A minibinder against acyl carrier protein

The surface our binder covered on acyl carrier protein was a stretch of short helices and loops, where acidic side chains lay beside a patch of hydrophobic ones.

The target: MNNTLESATDTLDRVNEIVLEQVPDLAVRIGPADRFSQDLGIDSLTFVDILVKVEKNFDIEIDDDELASVQTVQDILDLIARKQ

The starting minibinder, 79 residues long: MKERERERERKERIREKARNILRKYDIIFKGMSREALRELAKELGIDVDLEGLSREQLELVIAVKLARIEEEEEEEEKQ

Modelled complex:
Amino acid sequence: MNNTLESATDTLDRVNEIVLEQVPDLAVRIGPADRFSQDLGIDSLTFVDILVKVEKNFDIEIDDDELASVQTVQDILDLIARKQ
Amino acid sequence: MKERERERERKERIREKARNILRKYDIIFKGMSREALRELAKELGIDVDLEGLSREQLELVIAVKLARIEEEEEEEEKQ
Repeated sequence: MNNTLESATDTLDRVNEIVLEQVPDLAVRIGPADRFSQDLGIDSLTFVDILVKVEKNFDIEIDDDELASVQTVQDILDLIARKQ
Repeated sequence: MKERERERERKERIREKARNILRKYDIIFKGMSREALRELAKELGIDVDLEGLSREQLELVIAVKLARIEEEEEEEEKQ
């Protein structure tokens, strides 16, 4: 059993739970390549809420200058991996 | 450490201010073109690469910058 693969899958599931808490009517399965704005239709206020919950859930701090770098769900996963 | 806790608290205040700014200016931002949002960001001195940002990312970086200005003004008032 690959511990790294299970951890990455668990992280994706946790991030997707946060997104669905904020956008419960999201009609599509959330994949790592989905863009928050262009593909998921998430507005800027909801996006801030998602990022704050990610910070709290994973006990990380996302710098203000990193906010512009987050376009996809994978970008959040990459940030979490770097910050943990 | 007290320094890390103070910094986290300041960041949290800035994030809450940014949320309030996004709520307050929602209609105004939605009425602006992407180019107008980029120009506003430039006027505010935001120095990231703005060309690749979505409208929502532009609104976010603008709101965070305004929130930081607001926080700095409040900190100076407490002297």

Every structure and every change in binding came from a computational model, and none was measured. Each variant was built on, and compared with, the best design so far, which I'll call the parent sequence. Mutations always refer to the binder.

1. We began with R8K, K11N, L22W and L53Q. R8 and K11 had formed salt bridges with target E61, K11 also reaching D63, while L22 lay against target S44 and L45, and L53 against A68. With these included, the binder was predicted to fall far short of the parent sequence. It could not be placed reliably, so no new contacts could be read.

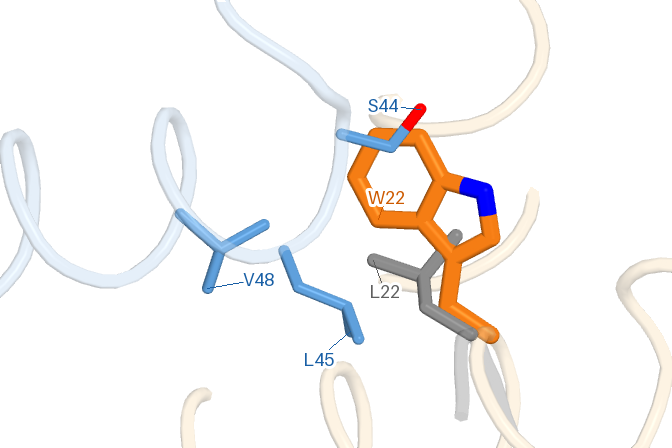
L22W beside target S44, L45 and V48, with the old side chain gray, the new one orange and target residues blue. Throughout, dashed lines are the polar contacts of just the one model drawn; the description keeps to bonds found in a majority of the models.

2. Next came L22F, E56S and E59G. L22 and both glutamates had met target S44, E59 through a hydrogen bond, and E56 also touched target S37 and D43. What followed for predicted binding was severe impairment, with no dependable pose. Stripping polar partners from the serines may have contributed.

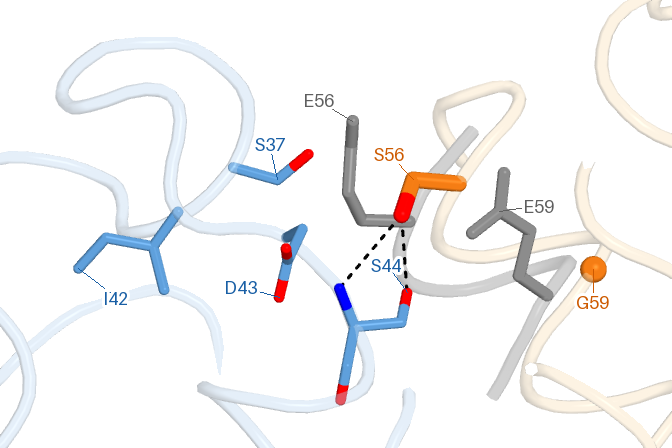
E56S and E59G near target S37, D43 and S44.

3. K11L, L22H, L53F and S54N altered the lysine bridging target E61 and D63, the leucines on target L45 and A68, and a serine grazing target S37 and Q38. The computed verdict was probably a much worse binder. Its position was uncertain, leaving the cause open.

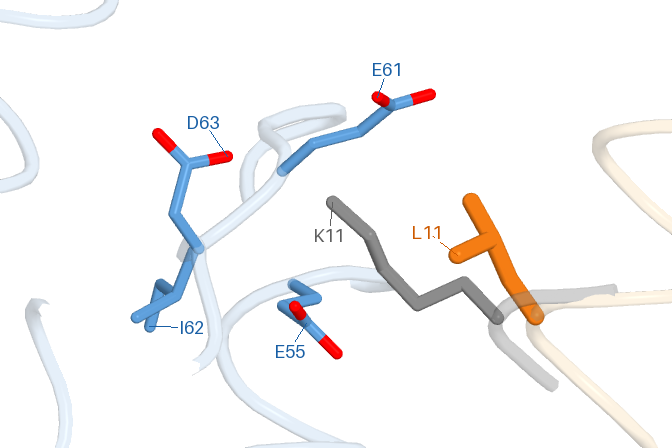
K11L near target E61 and D63, with the variant overlaid on the earlier design's pose.

4. In G52H, S54H and V64Q, the glycine and serine had only brushed target Q71, S37 and Q38, while the valine rested on target D64. Swapped into the parent sequence, they left predicted binding about the same. The new residues hydrogen-bonded to target Q71, Q38 and D64 respectively, but salt bridges to target D63 and D64 disappeared, perhaps cancelling the gain. The parent sequence stayed.

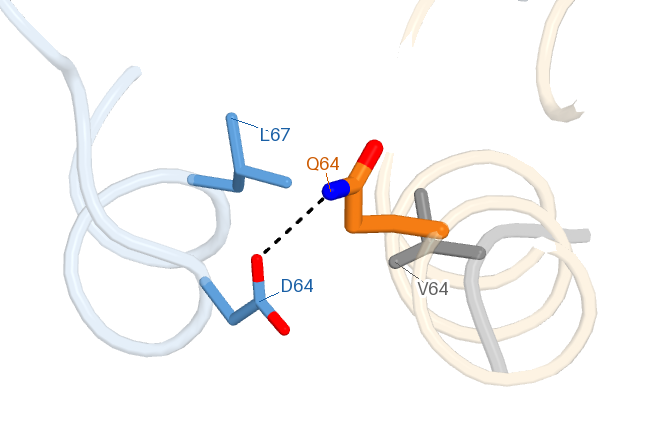
V64Q beside target D64 and L67.

5. L22T and V61Y replaced side chains lying against target S44 and L45, and against A68, respectively. Under this variant, interaction was predicted to be strongly disfavoured, and no clear arrangement emerged. Threonine may have covered L45 poorly, or tyrosine may have crowded A68.

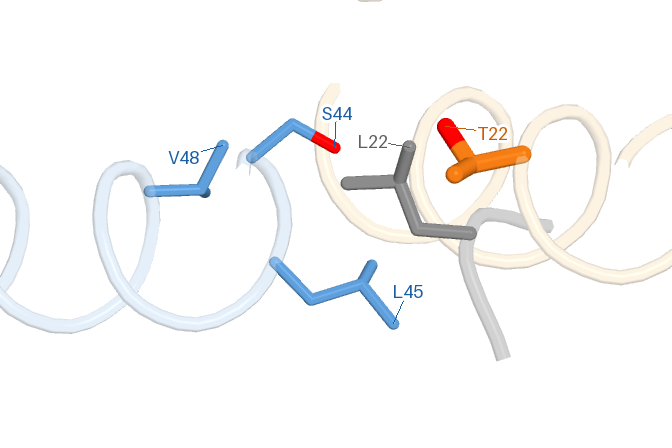
L22T near target S44, L45 and V48.

6. L22A and E59D shortened the leucine on target S44 and L45 and the glutamate hydrogen-bonded to S44. With both included, the binder was expected to underperform the parent sequence badly. The docking was unreliable, though lost reach at either position seemed a plausible cause.

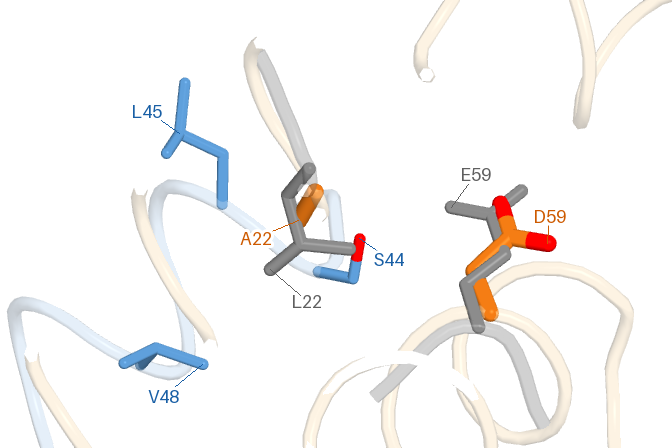
L22A and E59D around target S44, L45 and V48.

7. Then came R8I, R19A, L22Y and Q57M. The arginines had paired with target E61 and D49, L22 touched target L45, and Q57 hydrogen-bonded to the target backbone at A68 and V70. The predicted consequence was heavy impairment, without a settled pose. Isoleucine, alanine and methionine could not supply those polar links, although L22 had changed too.

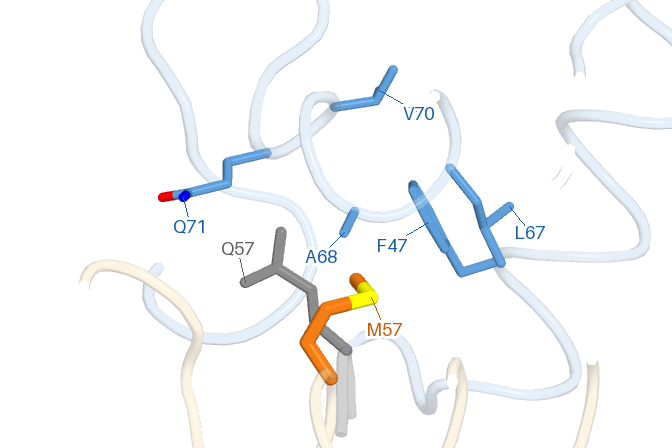
Q57M near target A68, V70 and Q71.

8. R19Y, S54A and E56R changed the arginine spanning target L45, V48 and D49, the serine skimming target Q38, and the glutamate bonded to target S37. The model's reading was probably a far weaker binder, with no trustworthy placement. Losing the D49 salt bridge, or reversing the charge beside the serines, might have been responsible.

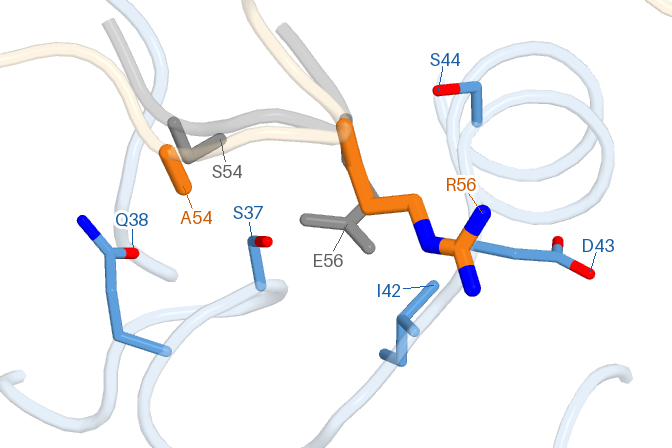
E56R and S54A near target S37, Q38, D43 and S44.

9. We moved to K11R, R15F, R19K and L60N. K11 had bridged target E61 and D63, R15 held target E55, D64 and the I62 backbone, R19 paired with target D49, and L60 nestled against target F47 and L67. Introduced into the parent sequence, these mutations impaired predicted binding. R11 found target E55 and K19 kept the arginine's contacts. F15, however, traded polar links for packing against target V48, V52 and E55, and N60 left the hydrophobic pair for target S44. Those losses were the likeliest explanation.

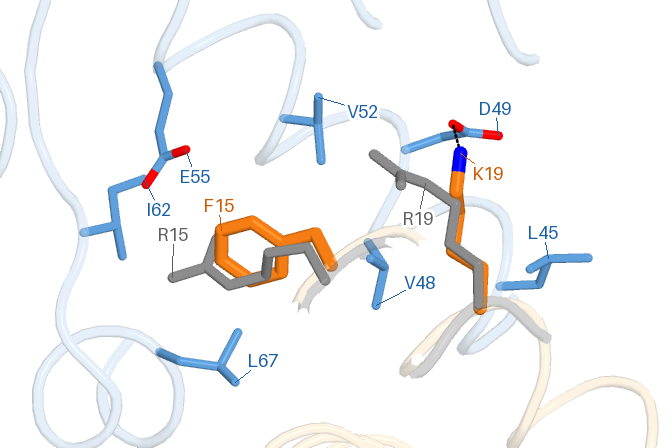
R15F and R19K facing target V48, D49, V52 and E55.

10. E7R and K11L changed a glutamate with no lasting target contact and the lysine bridging target E61 and D63. Under this variant, interaction was predicted to be favoured, and it became the parent sequence. R7 took up a salt bridge with target E61, L11 lay against that residue, and binder R4 gained a bridge to target D59. Swapping a negative charge for a positive one plausibly suited this acidic edge. K11L had also appeared in variant 3, so a poor combination need not condemn every member.

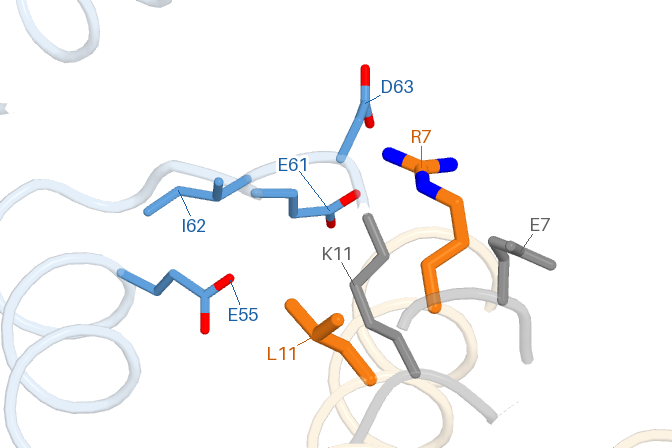
K11L and E7R near target E55, E61 and D63.

11. R4K, R8H, L53Y and E59D replaced the arginines now paired with target D59, the leucine on target A68, and the glutamate bonded to target S44. Carrying them, the binder was predicted to trail the parent sequence by a wide margin. K4 kept its salt bridge and Y53 added a hydrogen bond to the target A68 backbone, but H8 only grazed target E61 and the new aspartate scarcely reached S44. The shorter side chains at 8 and 59 probably cost more than was gained.

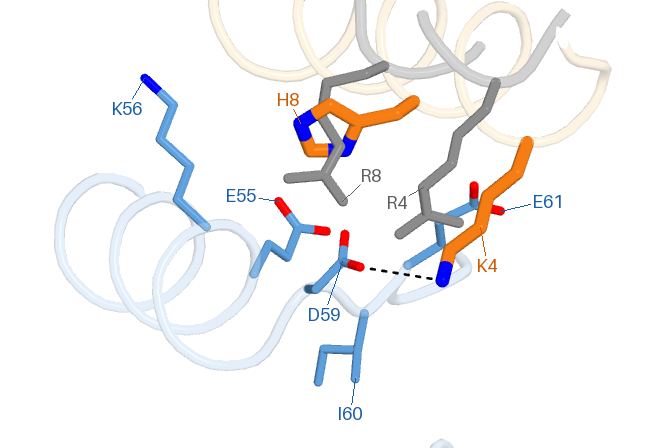
R8H and R4K near target D59 and E61.

12. Next were S54D, V61L and E73A. The serine had skimmed target S37 and Q38, the valine touched target A68, and E73 had no regular partner. What followed was a predicted enhancement, and all three were carried forward. D54 hydrogen-bonded to S37 and Q38, while L61 reached target L67 as well as A68. These gains apparently outweighed some losses, including binder E56's hydrogen bond to S37. A73 stayed off the interface.

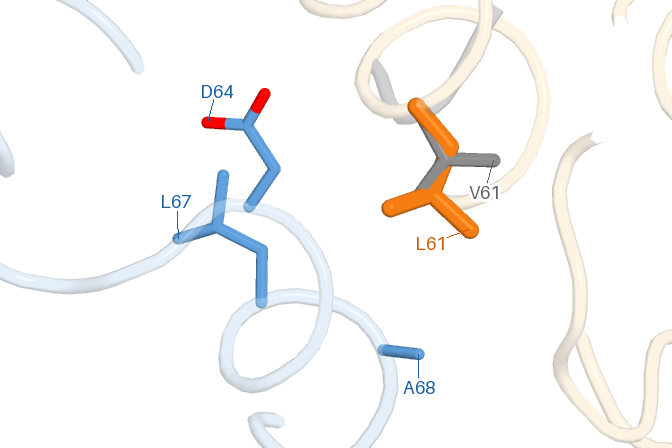
V61L beside target D64, L67 and A68.

13. L60E and L61I altered the neighbouring leucines covering target F47, L67 and A68. The prediction was probably a much poorer binder, and the pose was unresolved. I would suspect the charge placed against a hydrophobic patch, especially as polar asparagine had abandoned it in variant 9.

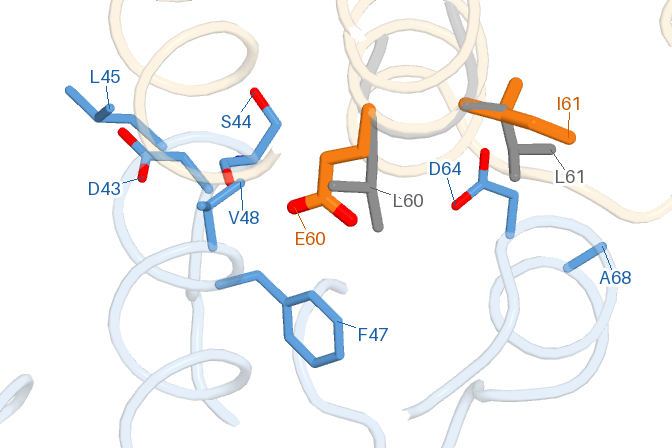
L60E and L61I near target F47 and A68, with the variant overlaid on the earlier design's pose.

14. L22E, Q57I and L60F replaced the contacts with target S44 and L45, the V70 backbone, and F47 and L67, respectively. Placed in the parent sequence, they sharply impaired modelled binding, leaving no credible pose. Phenylalanine was hydrophobic, so shape might also have mattered at 60, but the companion mutations could equally have explained the result.

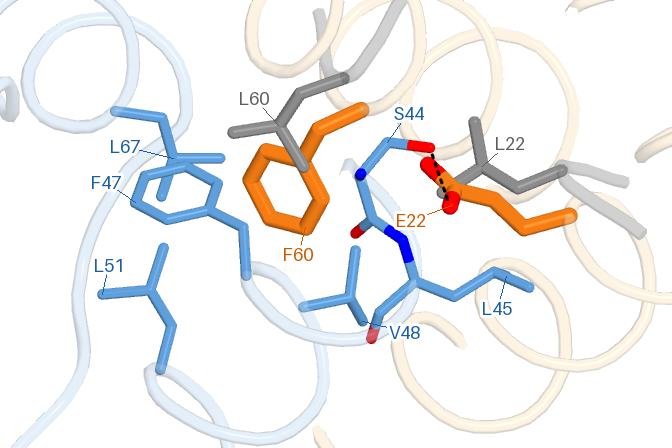
L60F and L22E near target S44, L45, F47 and L67.

15. Of the residues changed by I14V, R23I, K42R and G52K, only R23 had been touching the target, lightly, at L45. Under this variant, interaction was predicted to be favoured, so all four entered the parent sequence. I23 settled against target L45, and binder R8 gained hydrogen bonds to the target backbone at E55 and I60. A hydrophobic partner plausibly suited L45. The other three made no persistent contact, leaving their contribution unexplained.

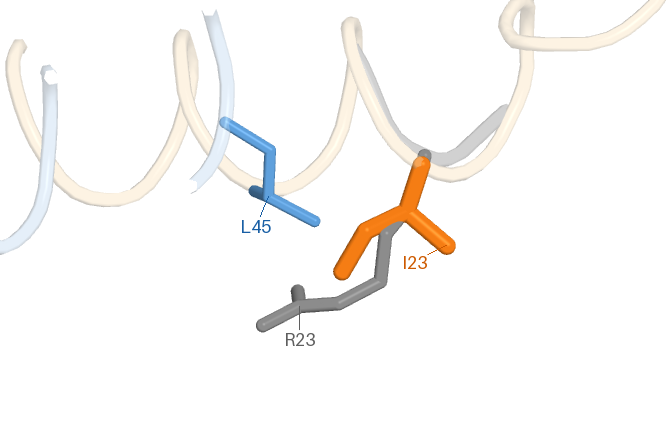
R23I beside target L45.

16. R15N, L22M and E59K changed the arginine reaching target L51, V52, E55, I62 and D64, the leucine on target S44 and L45, and the glutamate bonded to S44. With these included, the binder was expected to lag far behind the parent sequence. N15 kept target V52 and a hydrogen bond to E55 but made no salt bridges, M22 lost L45, and K59 hardly met S44. Weakening both the charged and hydrophobic regions probably explained the drop.

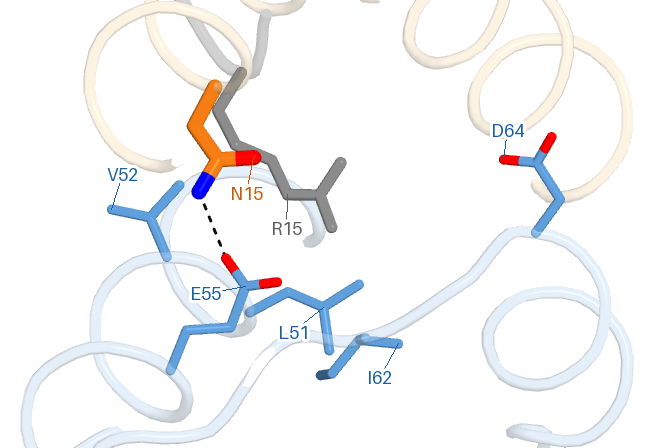
R15N near target V52, E55, I62 and D64.

The best design was therefore variant 15, carrying E7R, K11L, I14V, R23I, K42R, G52K, S54D, V61L and E73A. It was predicted to bind far better than the starting design, with a confidently modelled interface.

Its sequence: MKERERRRERLERVREKARNILIKYDIIFKGMSREALRELARELGIDVDLEKLDREQLELLIAVKLARIEEEAEEEEKQ

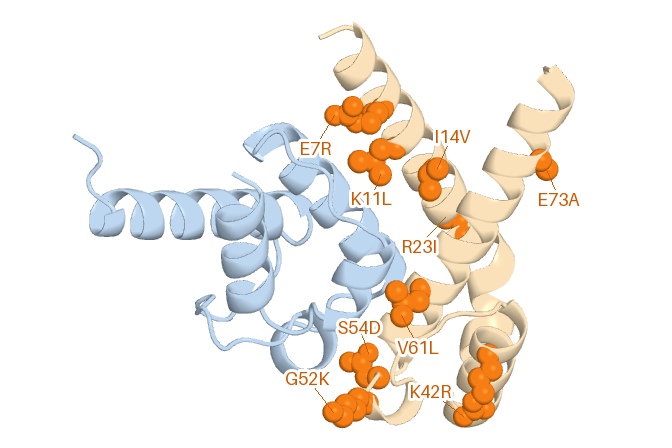
The final complex, with the target pale blue, the binder pale orange and side chains differing from the start as orange spheres.

So what did this target want? The predictions favoured long, positive side chains facing its acids: binder R4 and R8 at target D59, R7 at E61, R15 at E55 and D64, R19 at D49, and R68 at D64. They favoured aliphatic side chains on its hydrophobic patch, with binder L22 and I23 on target L45, L60 on F47, and L61 on L67 and A68. Hydrogen-bonding groups completed the fit, with binder D54 at target S37, E56 and E59 at S44, and Q57 at the V70 backbone.

The predictions argued against replacing binder L22, where large, small, polar and charged substitutes all accompanied steep losses. Every variant altering binder R8, R15, R19, E59 or L60 also fared worse. Because mutations always came in groups, these remained inferences, but the model favoured keeping that core and refining the positions around it.